The surface this binder covers is a patch of strands and neighbouring loops, where aromatic side chains lie among acidic and basic ones. It belongs to a CENP-V/GFA domain-containing protein from Pseudomonadota, and the binder is a nanobody of 123 residues.

Target sequence: MSILQASCHCGAVRFEVEEPEWVMDCNCSRCRLYGGLWAYYAQRDVKFASKPDTSIYMWGDRMLEFHTCRTCGCATHSTEVGTEDAERIAVNARLIRGLHPKRTRVVQKNNGNDGVFWTHTESPVLPSHDE

Starting binder sequence: QVQLQESGGGLVQPGGSLRLSCAASGFTISNSLMGWVRQAPGEGREWVSAIHGIIDLIYYADSVKGRFTIARDNVKNTLYLLMDSLKSDDTAVYYCARGPAHKLTLTFDNVYWGQGTQVTVSS

In silico complex, binder last:
Amino acid sequence: MSILQASCHCGAVRFEVEEPEWVMDCNCSRCRLYGGLWAYYAQRDVKFASKPDTSIYMWGDRMLEFHTCRTCGCATHSTEVGTEDAERIAVNARLIRGLHPKRTRVVQKNNGNDGVFWTHTESPVLPSHDE
Amino acid sequence: QVQLQESGGGLVQPGGSLRLSCAASGFTISNSLMGWVRQAPGEGREWVSAIHGIIDLIYYADSVKGRFTIARDNVKNTLYLLMDSLKSDDTAVYYCARGPAHKLTLTFDNVYWGQGTQVTVSS
């Protein structure tokens, strides 16, 4: 199991995570607009190089902070907030270098735009290794 | 602080049933890889069942498939193991376990454990 490096395009947001065995292809009303692909962790398991310089967006029940890099605009991560037990972070898997399709499964789950669950027969292409 | 408290173990005759409970605090079980691990005397640890709370993927060991059912109550933040048709080979300490959210492979690394509850199946 490998520790992988991740970065937004400009390099201002960088982090390390253990290689994920699965990522979520999210089809909710926000994520479908840019092709959101998420790897889930406990917040303590994502090691940011420094405090992320990001803009934050919240909507719906406002239980998640959605982060985008303030410099280059890449979606970087979302953090669970609002409760004592808030611990979850999802990172944009497209930022992670070295994901391999043979080791990382894409899971497709509707995260609740209108309650419709979409099951795709084709998986999205995982991020390239050419960075 | 993560805490896991198991209950519901006991002595039961072969063919009997038990329901194990695991009350979780300090985290939300619906966001976690949760499961049950057992260890018989002198034996290694064995995952018997698991549920991934985010993607609703469920695992059963072949030895318990069809007899055990994993379940959860997200309101009570409680994990269950419903055990039917118990055999003497099911005698073990049963532990509630929390694994890393990014994994689907069941290992023993980076796993949080409860104290365990004894299940004994004998005449």
């Amino acid at each position: 199991m490998s520790i992988l490096q991740a970065s937004c395009h400009c390099g201002a947001v960088r982090f390390e995570v253990e290689e994920p065995e699965w990522v979520m292809d999210c089809n909710c009303s926000r994520c479908r607009l840019y092709g959101g692909l998420w790897a889930y962790y406990a917040q303590r398991d994502v090691k940011f190089a420094s405090k992320p310089d990001t803009s934050i967006y919240m909507w719906g029940d406002r239980m998640l902070e959605f982060h985008t890099c303030r410099t280059c605009g890449c979606a970087t991560h979302s953090t669970e907030v609002g409760t004592e037990d808030a611990e979850r972070i999802a990172v944009n898997a497209r930022l992670i270098r070295g994901l391999h399709p043979k080791r990382t499964r894409v899971v497709q789950k509707n995260n609740g735009n209108d309650g419709v669950f979409w099951t795709h027969t084709e998986s999205p292409v995982l991020p390239s290794h050419d960075e | 602080q993560v805490q896991l408290q198991e209950s519901g173990g006991g002595l039961v005759q072969p063919g009997g049933s038990l329901r194990l409970s695991c009350a979780a605090s300090g985290f939300t079980i619906s966001n976690s890889l949760m499961g049950w691990v057992r260890q018989a005397p002198g034996e290694g640890r064995e995952w018997v069942s698991a549920i991934h709370g985010i993607i609703d993927l469920i695992y059963y060991a072949d030895s318990v498939k069809g007899r055990f059912t994993i379940a959860r109550d997200n309101v009570k933040n409680t994990l269950y193991l419903l055990m039917d048709s118990l055999k003497s080979d099911d005698t073990a300490v049963y532990y509630c376990a929390r694994g890393p959210a990014h994994k689907l492979t069941l290992t023993f690394d980076n796993v949080y454990w409860g104290q365990g509850t004894q299940v004994t199946v004998s005449s």

Residues are numbered sequentially along each chain, not by an antibody scheme. The structures and binding effects described here may be plausible, but all are predictions rather than measurements. Each mutant is made from the current lead, the best design so far, and compared with it.

Q: The binder's His102, in CDR3, hydrogen-bonds to the target's Glu18, rests against Glu18, Pro20 and Tyr41, and pairs backbone to backbone with Glu21. Would His102→Gly tighten or loosen the grip?

A: Loosen it, by prediction, so the starting design stays. No reliable binding position emerges. Glycine probably gives up the ring's packing and makes the loop more flexible.

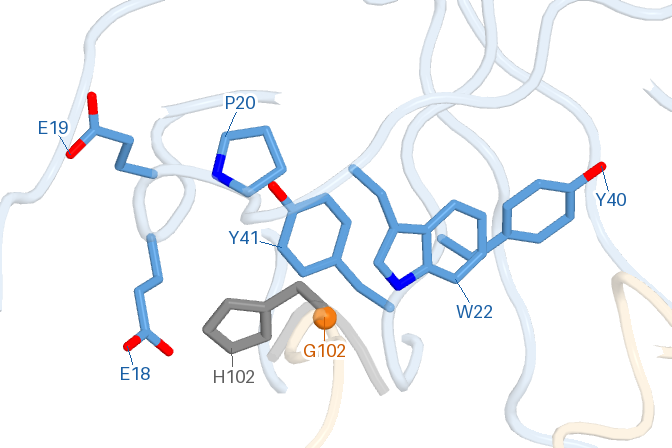
His102→Gly, with the old side chain in gray, the new residue in orange and target residues, including Glu18, Pro20 and Tyr41, in blue. These views use one predicted model apiece and draw its polar contacts as dashes; the text counts only contacts that most of the models share.

Q: The binder's Thr28, in CDR1, only grazes the target's Asp85 and Glu87. What does Thr28→Arg do to complex formation?

A: Complex formation is predicted to be favoured, and this becomes the current lead. Arg28 lies against Asp85 and forms a salt bridge with it. A long, positive side chain seems to suit an acidic loop that threonine hardly reaches.

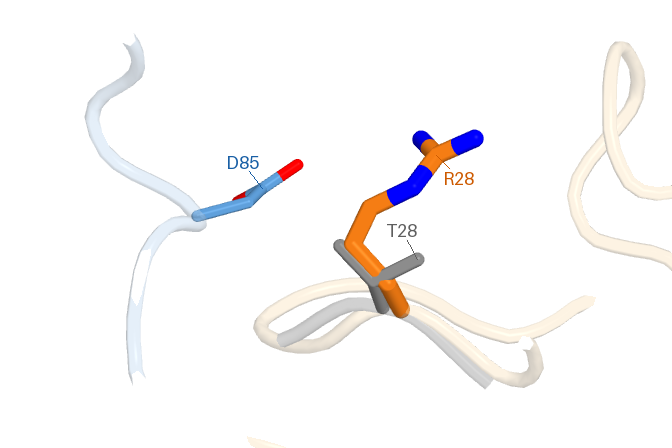
Thr28→Arg beside the target's Asp85.

Q: The binder's Tyr59, in CDR2, has no lasting target contact, while His102 meets the target's Glu18, Pro20, Glu21 and Tyr41. Would Tyr59→Leu with His102→Tyr bind better or worse than the current lead?

A: Better, as computed, and both changes are carried forward. Leu59 makes no lasting contact either. Tyr102 keeps histidine's packing and backbone bond, without the hydrogen bond to Glu18. Elsewhere, binder Ser30 and Ile54 gain contact with target Arg88, and binder Ala101 with target Tyr40, while binder Asn31 loses its bond to target Glu80. Because the changes come together, neither can take the credit alone.

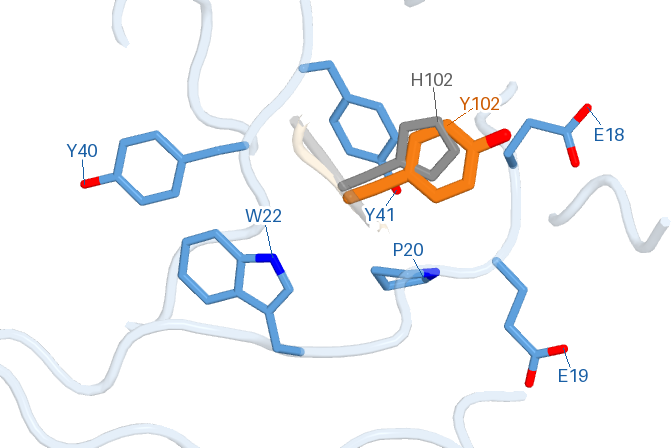
His102→Tyr among the target's Glu18, Pro20 and Tyr41.

Q: The binder's Asn31, in CDR1, hydrogen-bonds to the target's Glu87 and Arg88 and leans on Arg88; its Ile55, in CDR2, touches the target's Trp22 and Val107. Should Asn31→Phe with Ile55→Leu bind worse than the current lead?

A: Yes, it is predicted to bind worse, and is set aside. Leu55 keeps isoleucine's partners. Phe31 still touches Arg88 but loses the hydrogen bonds, and binder Ser30 and Ile54 also let go of Arg88. A new contact between binder Tyr102 and target Met1 apparently does not compensate.

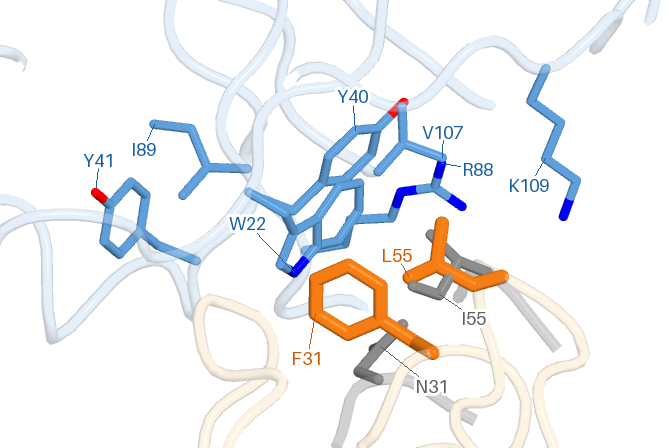
Asn31→Phe and Ile55→Leu, with the target's Trp22, Arg88 and Val107.

Q: Would Asn31→Phe alone, replacing the binder's amide beside the target's Glu87 and Arg88, tighten or loosen the grip?

A: The predicted grip loosens, so Asn31 stays. Phe31 again rests on Arg88 without hydrogen bonds. Binder Ser30 and Ile54 lose Arg88, and binder Ala101 loses target Tyr40. This change is enough to do harm by itself, probably because a bulky nonpolar ring cannot satisfy charged neighbours as an amide can.

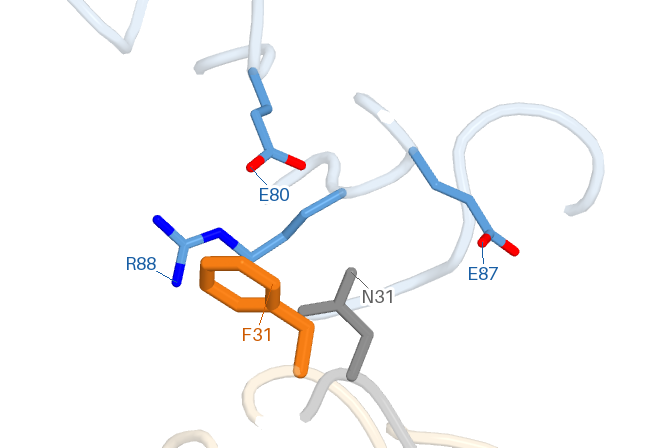
Asn31→Phe near the target's Glu80, Glu87 and Arg88.

Q: The binder's Phe27, in CDR1, just brushes the target's Arg44 and Glu87. How does Phe27→Ser affect complex formation?

A: Complex formation is predicted to stay about the same, and the current lead keeps Phe27. Ser27 hydrogen-bonds to Glu87, and binder Tyr102 picks up target Met1. The new bond may merely replace one with water, for little net gain.

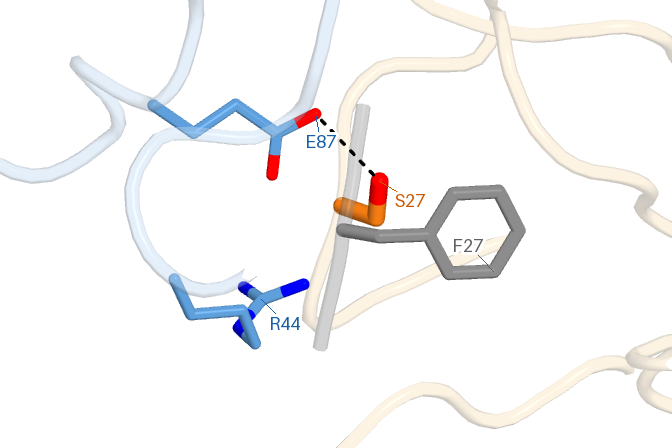
Phe27→Ser beside the target's Arg44 and Glu87.

Q: The binder's Asn31 bonds to the target's Glu87 and Arg88, and its Tyr102 lies against the target's Glu18, Pro20 and Tyr41. Would Asn31→Phe with Tyr102→His bind better or worse than the current lead?

A: Worse, by prediction, and neither change is kept. His102 regains the hydrogen bond to Glu18, which also forms a salt bridge with binder Lys103, but the losses seen with Phe31 recur. Since Phe31 alone is already unfavourable, this does not settle how histidine compares with tyrosine.

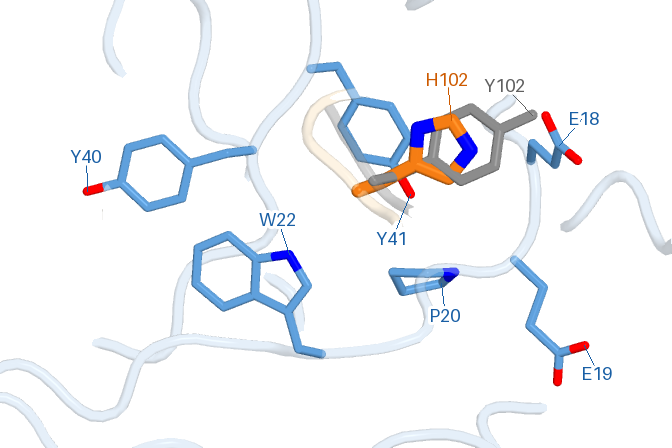
Tyr102→His with the target's Glu18, Pro20 and Tyr41.

Q: The binder's Ile55 touches target Trp22 and Val107; its Leu104, in CDR3, also touches Trp22 and bonds through its backbone to target Glu21. Should Ile55→Tyr with Leu104→Ile bind worse than the current lead?

A: Yes, far worse as modelled, and both are dropped. The binder finds no dependable placement. A larger ring or a shifted branch could crowd Trp22, but the two effects cannot be separated.

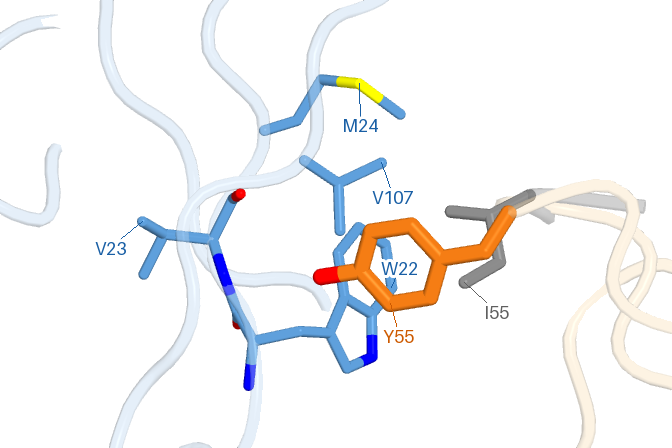
Ile55→Tyr laid onto the earlier design's pose, near the target's Trp22, Met24 and Val107.

Q: The binder's Tyr102 spans the target's Glu18, Pro20 and Tyr41, with a backbone bond to Glu21. Would Tyr102→Ser tighten or loosen the grip?

A: The predicted grip loosens greatly, so tyrosine stays. Ser102 keeps the backbone bond and Tyr41, but not Glu18 or Pro20. Binder Ala101 loses target Tyr40 and binder Thr105 loses a hydrogen bond to Glu21, though binder Lys103 gains a salt bridge to Glu18. Serine is probably too small to fill this site.

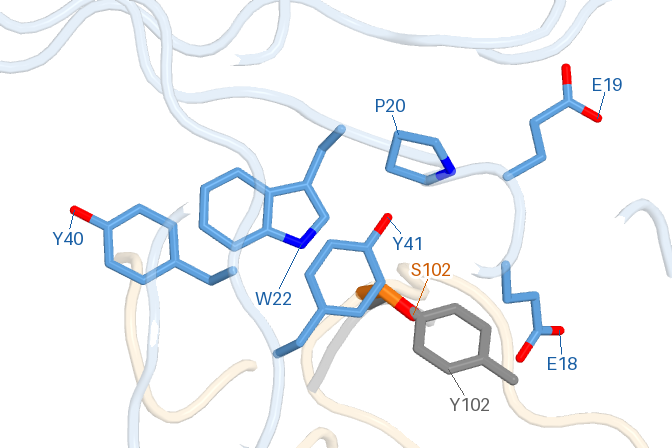
Tyr102→Ser among the target's Glu18, Pro20 and Tyr41.

Q: With the binder's Tyr102 resting on target Glu18, Pro20 and Tyr41, what does Tyr102→Phe do to complex formation?

A: It is predicted to be strongly disfavoured, and Tyr102 remains. No trustworthy arrangement emerges, so contacts cannot explain the loss. Only the hydroxyl is removed, suggesting that this site prefers a ring with a polar group, as both tyrosine and histidine have.

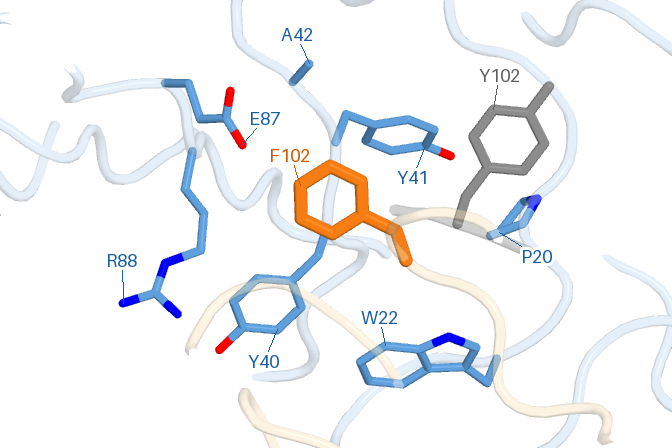
Tyr102→Phe with the target's Pro20, Trp22, Tyr40 and Tyr41.

Q: The binder's His52, in CDR2, lies against the target's Trp22 and hydrogen-bonds to it. Would His52→Phe bind better or worse than the current lead?

A: Far worse, as computed, so histidine is retained. The binder's position becomes uncertain. Phenylalanine lacks histidine's ring nitrogens, so the lost hydrogen bond or the extra bulk may be responsible.

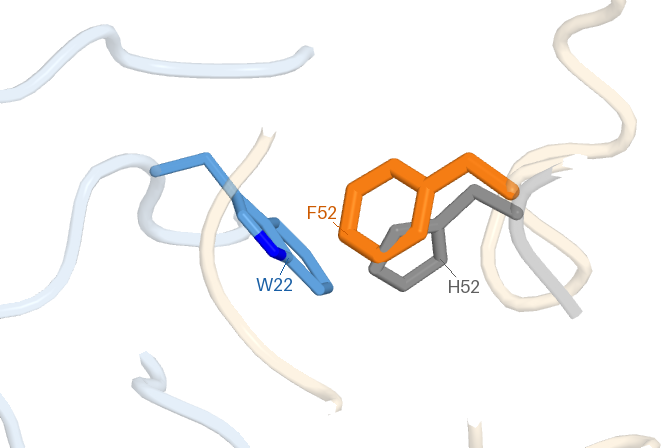
His52→Phe laid onto the earlier design's pose, beside the target's Trp22.

Q: The binder's Arg28 forms salt bridges with target Glu80 and Asp85 and a backbone bond to Glu87, while its Tyr102 covers target Glu18, Pro20 and Tyr41. Should Arg28→Asn with Tyr102→Lys bind worse than the current lead?

A: Yes, predicted binding is far worse, and neither is kept. No convincing complex appears. Asparagine cannot form salt bridges and lysine has no ring, so either loss could contribute.

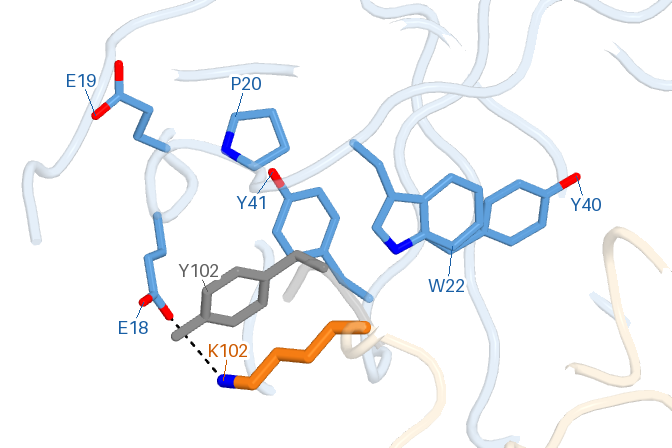
Tyr102→Lys near the target's Glu18, Pro20 and Tyr41.

Q: The binder's Ile54, in CDR2, nestles against the target's Trp22, Tyr40 and Arg88. Would Ile54→Ala tighten or loosen the grip?

A: Loosen it greatly, by prediction, so Ile54 stays. The mutant cannot be placed reliably. Alanine's methyl group probably leaves a gap where isoleucine bridges these side chains.

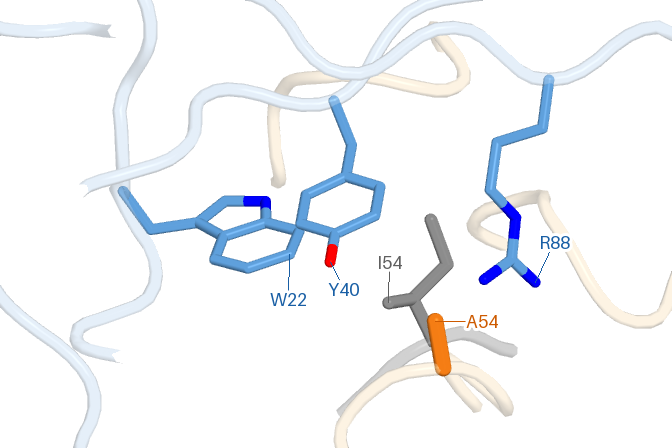
Ile54→Ala laid onto the earlier design's pose, among the target's Trp22, Tyr40 and Arg88.

Q: The binder's Leu57, in CDR2, hardly reaches target Arg105, and its Tyr102 sits against target Glu18, Pro20 and Tyr41. How does Leu57→Ala with Tyr102→Leu affect complex formation?

A: It is predicted to be strongly disfavoured, and the current lead stands. The binder sits differently: Ala57 touches target Phe117, while Leu102 meets target Tyr40 and Tyr41 and bonds through its backbone to Trp22. Losing the ring may unseat CDR3, though a role for Ala57 cannot be excluded.

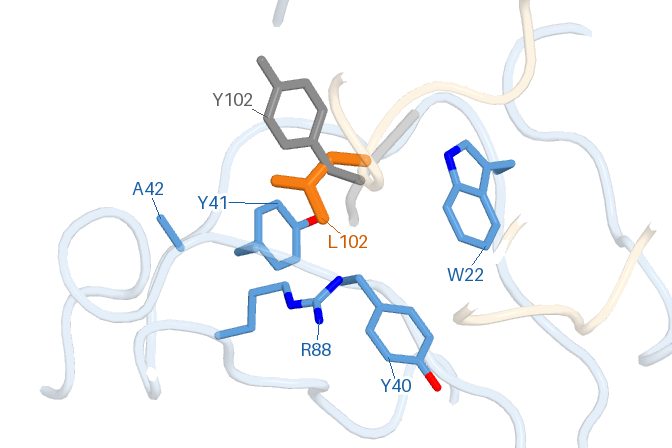
Tyr102→Leu, with the old binder laid onto the new pose, near the target's Trp22, Tyr40 and Tyr41.

Q: The binder's Ala101, in CDR3, touches target Tyr40 and makes a backbone bond to target Trp22. Would Ala101→Val bind better or worse than the current lead?

A: Better, as modelled, and the change is kept. Val101 preserves both contacts and also reaches target Tyr41, while binder Leu104 and Thr105 settle against target Glu21. The extra methyl groups probably fill spare room beside the tyrosines.

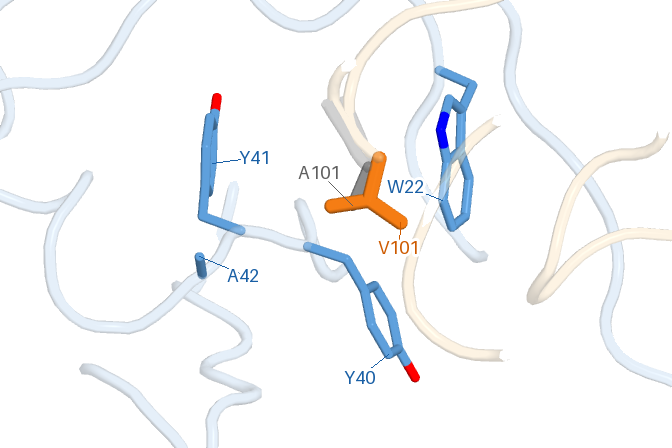
Ala101→Val beside the target's Trp22, Tyr40 and Tyr41.

Q: The binder's Leu104 lies against target Glu21, Trp22 and Arg105, with a backbone bond to Glu21. Should Leu104→Gln bind worse than the current lead?

A: Yes, it is expected to bind far worse, so leucine stays. No clear binding position results. A polar amide is probably a poor substitute for leucine against the tryptophan ring.

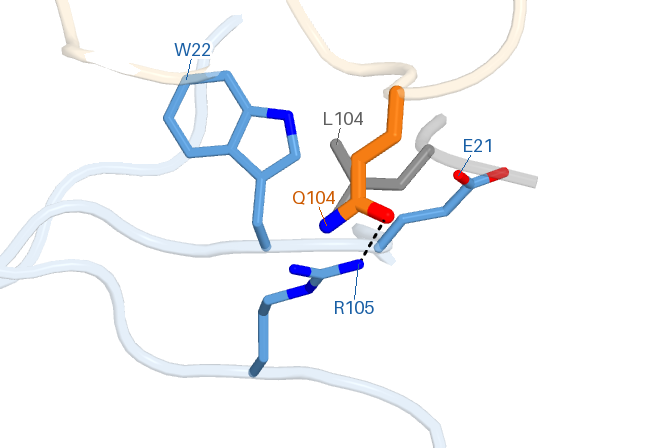
Leu104→Gln with the target's Glu21, Trp22 and Arg105.

The best design overall carries Thr28→Arg, Tyr59→Leu, Ala101→Val and His102→Tyr. It is predicted to bind far better than the start, with moderate confidence in its modelled interface.

Final binder sequence: QVQLQESGGGLVQPGGSLRLSCAASGFRISNSLMGWVRQAPGEGREWVSAIHGIIDLILYADSVKGRFTIARDNVKNTLYLLMDSLKSDDTAVYYCARGPVYKLTLTFDNVYWGQGTQVTVSS

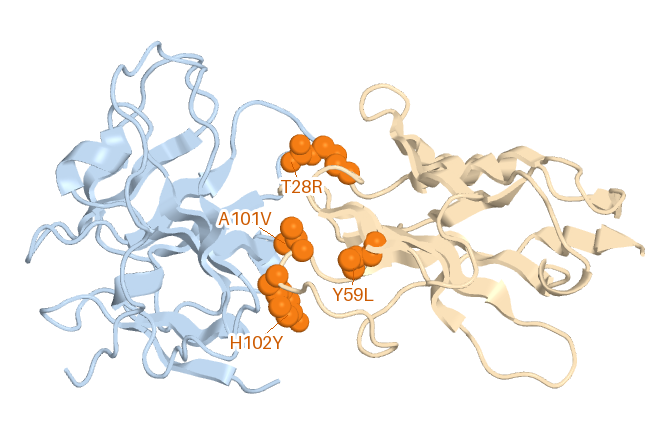
The whole final complex, with the target pale blue, the binder pale orange and the side chains that differ from the start as orange spheres.

The predictions favour a binder that surrounds the target's Trp22 with a hydrogen-bonding histidine at 52 and aliphatic side chains at 54, 55 and 104. In CDR3, they favour valine at 101 against target Tyr40 and Tyr41, and a ring with a polar group, here tyrosine, at 102, while the loop's backbone bonds to target Glu21 and Trp22. Facing the target's charged Glu80, Asp85, Glu87 and Arg88, they favour a long positive side chain at binder position 28 and a small amide at 31. They argue against phenylalanine at 31, 52 or 102, against shrinking 54 or 102, and against polar glutamine at 104.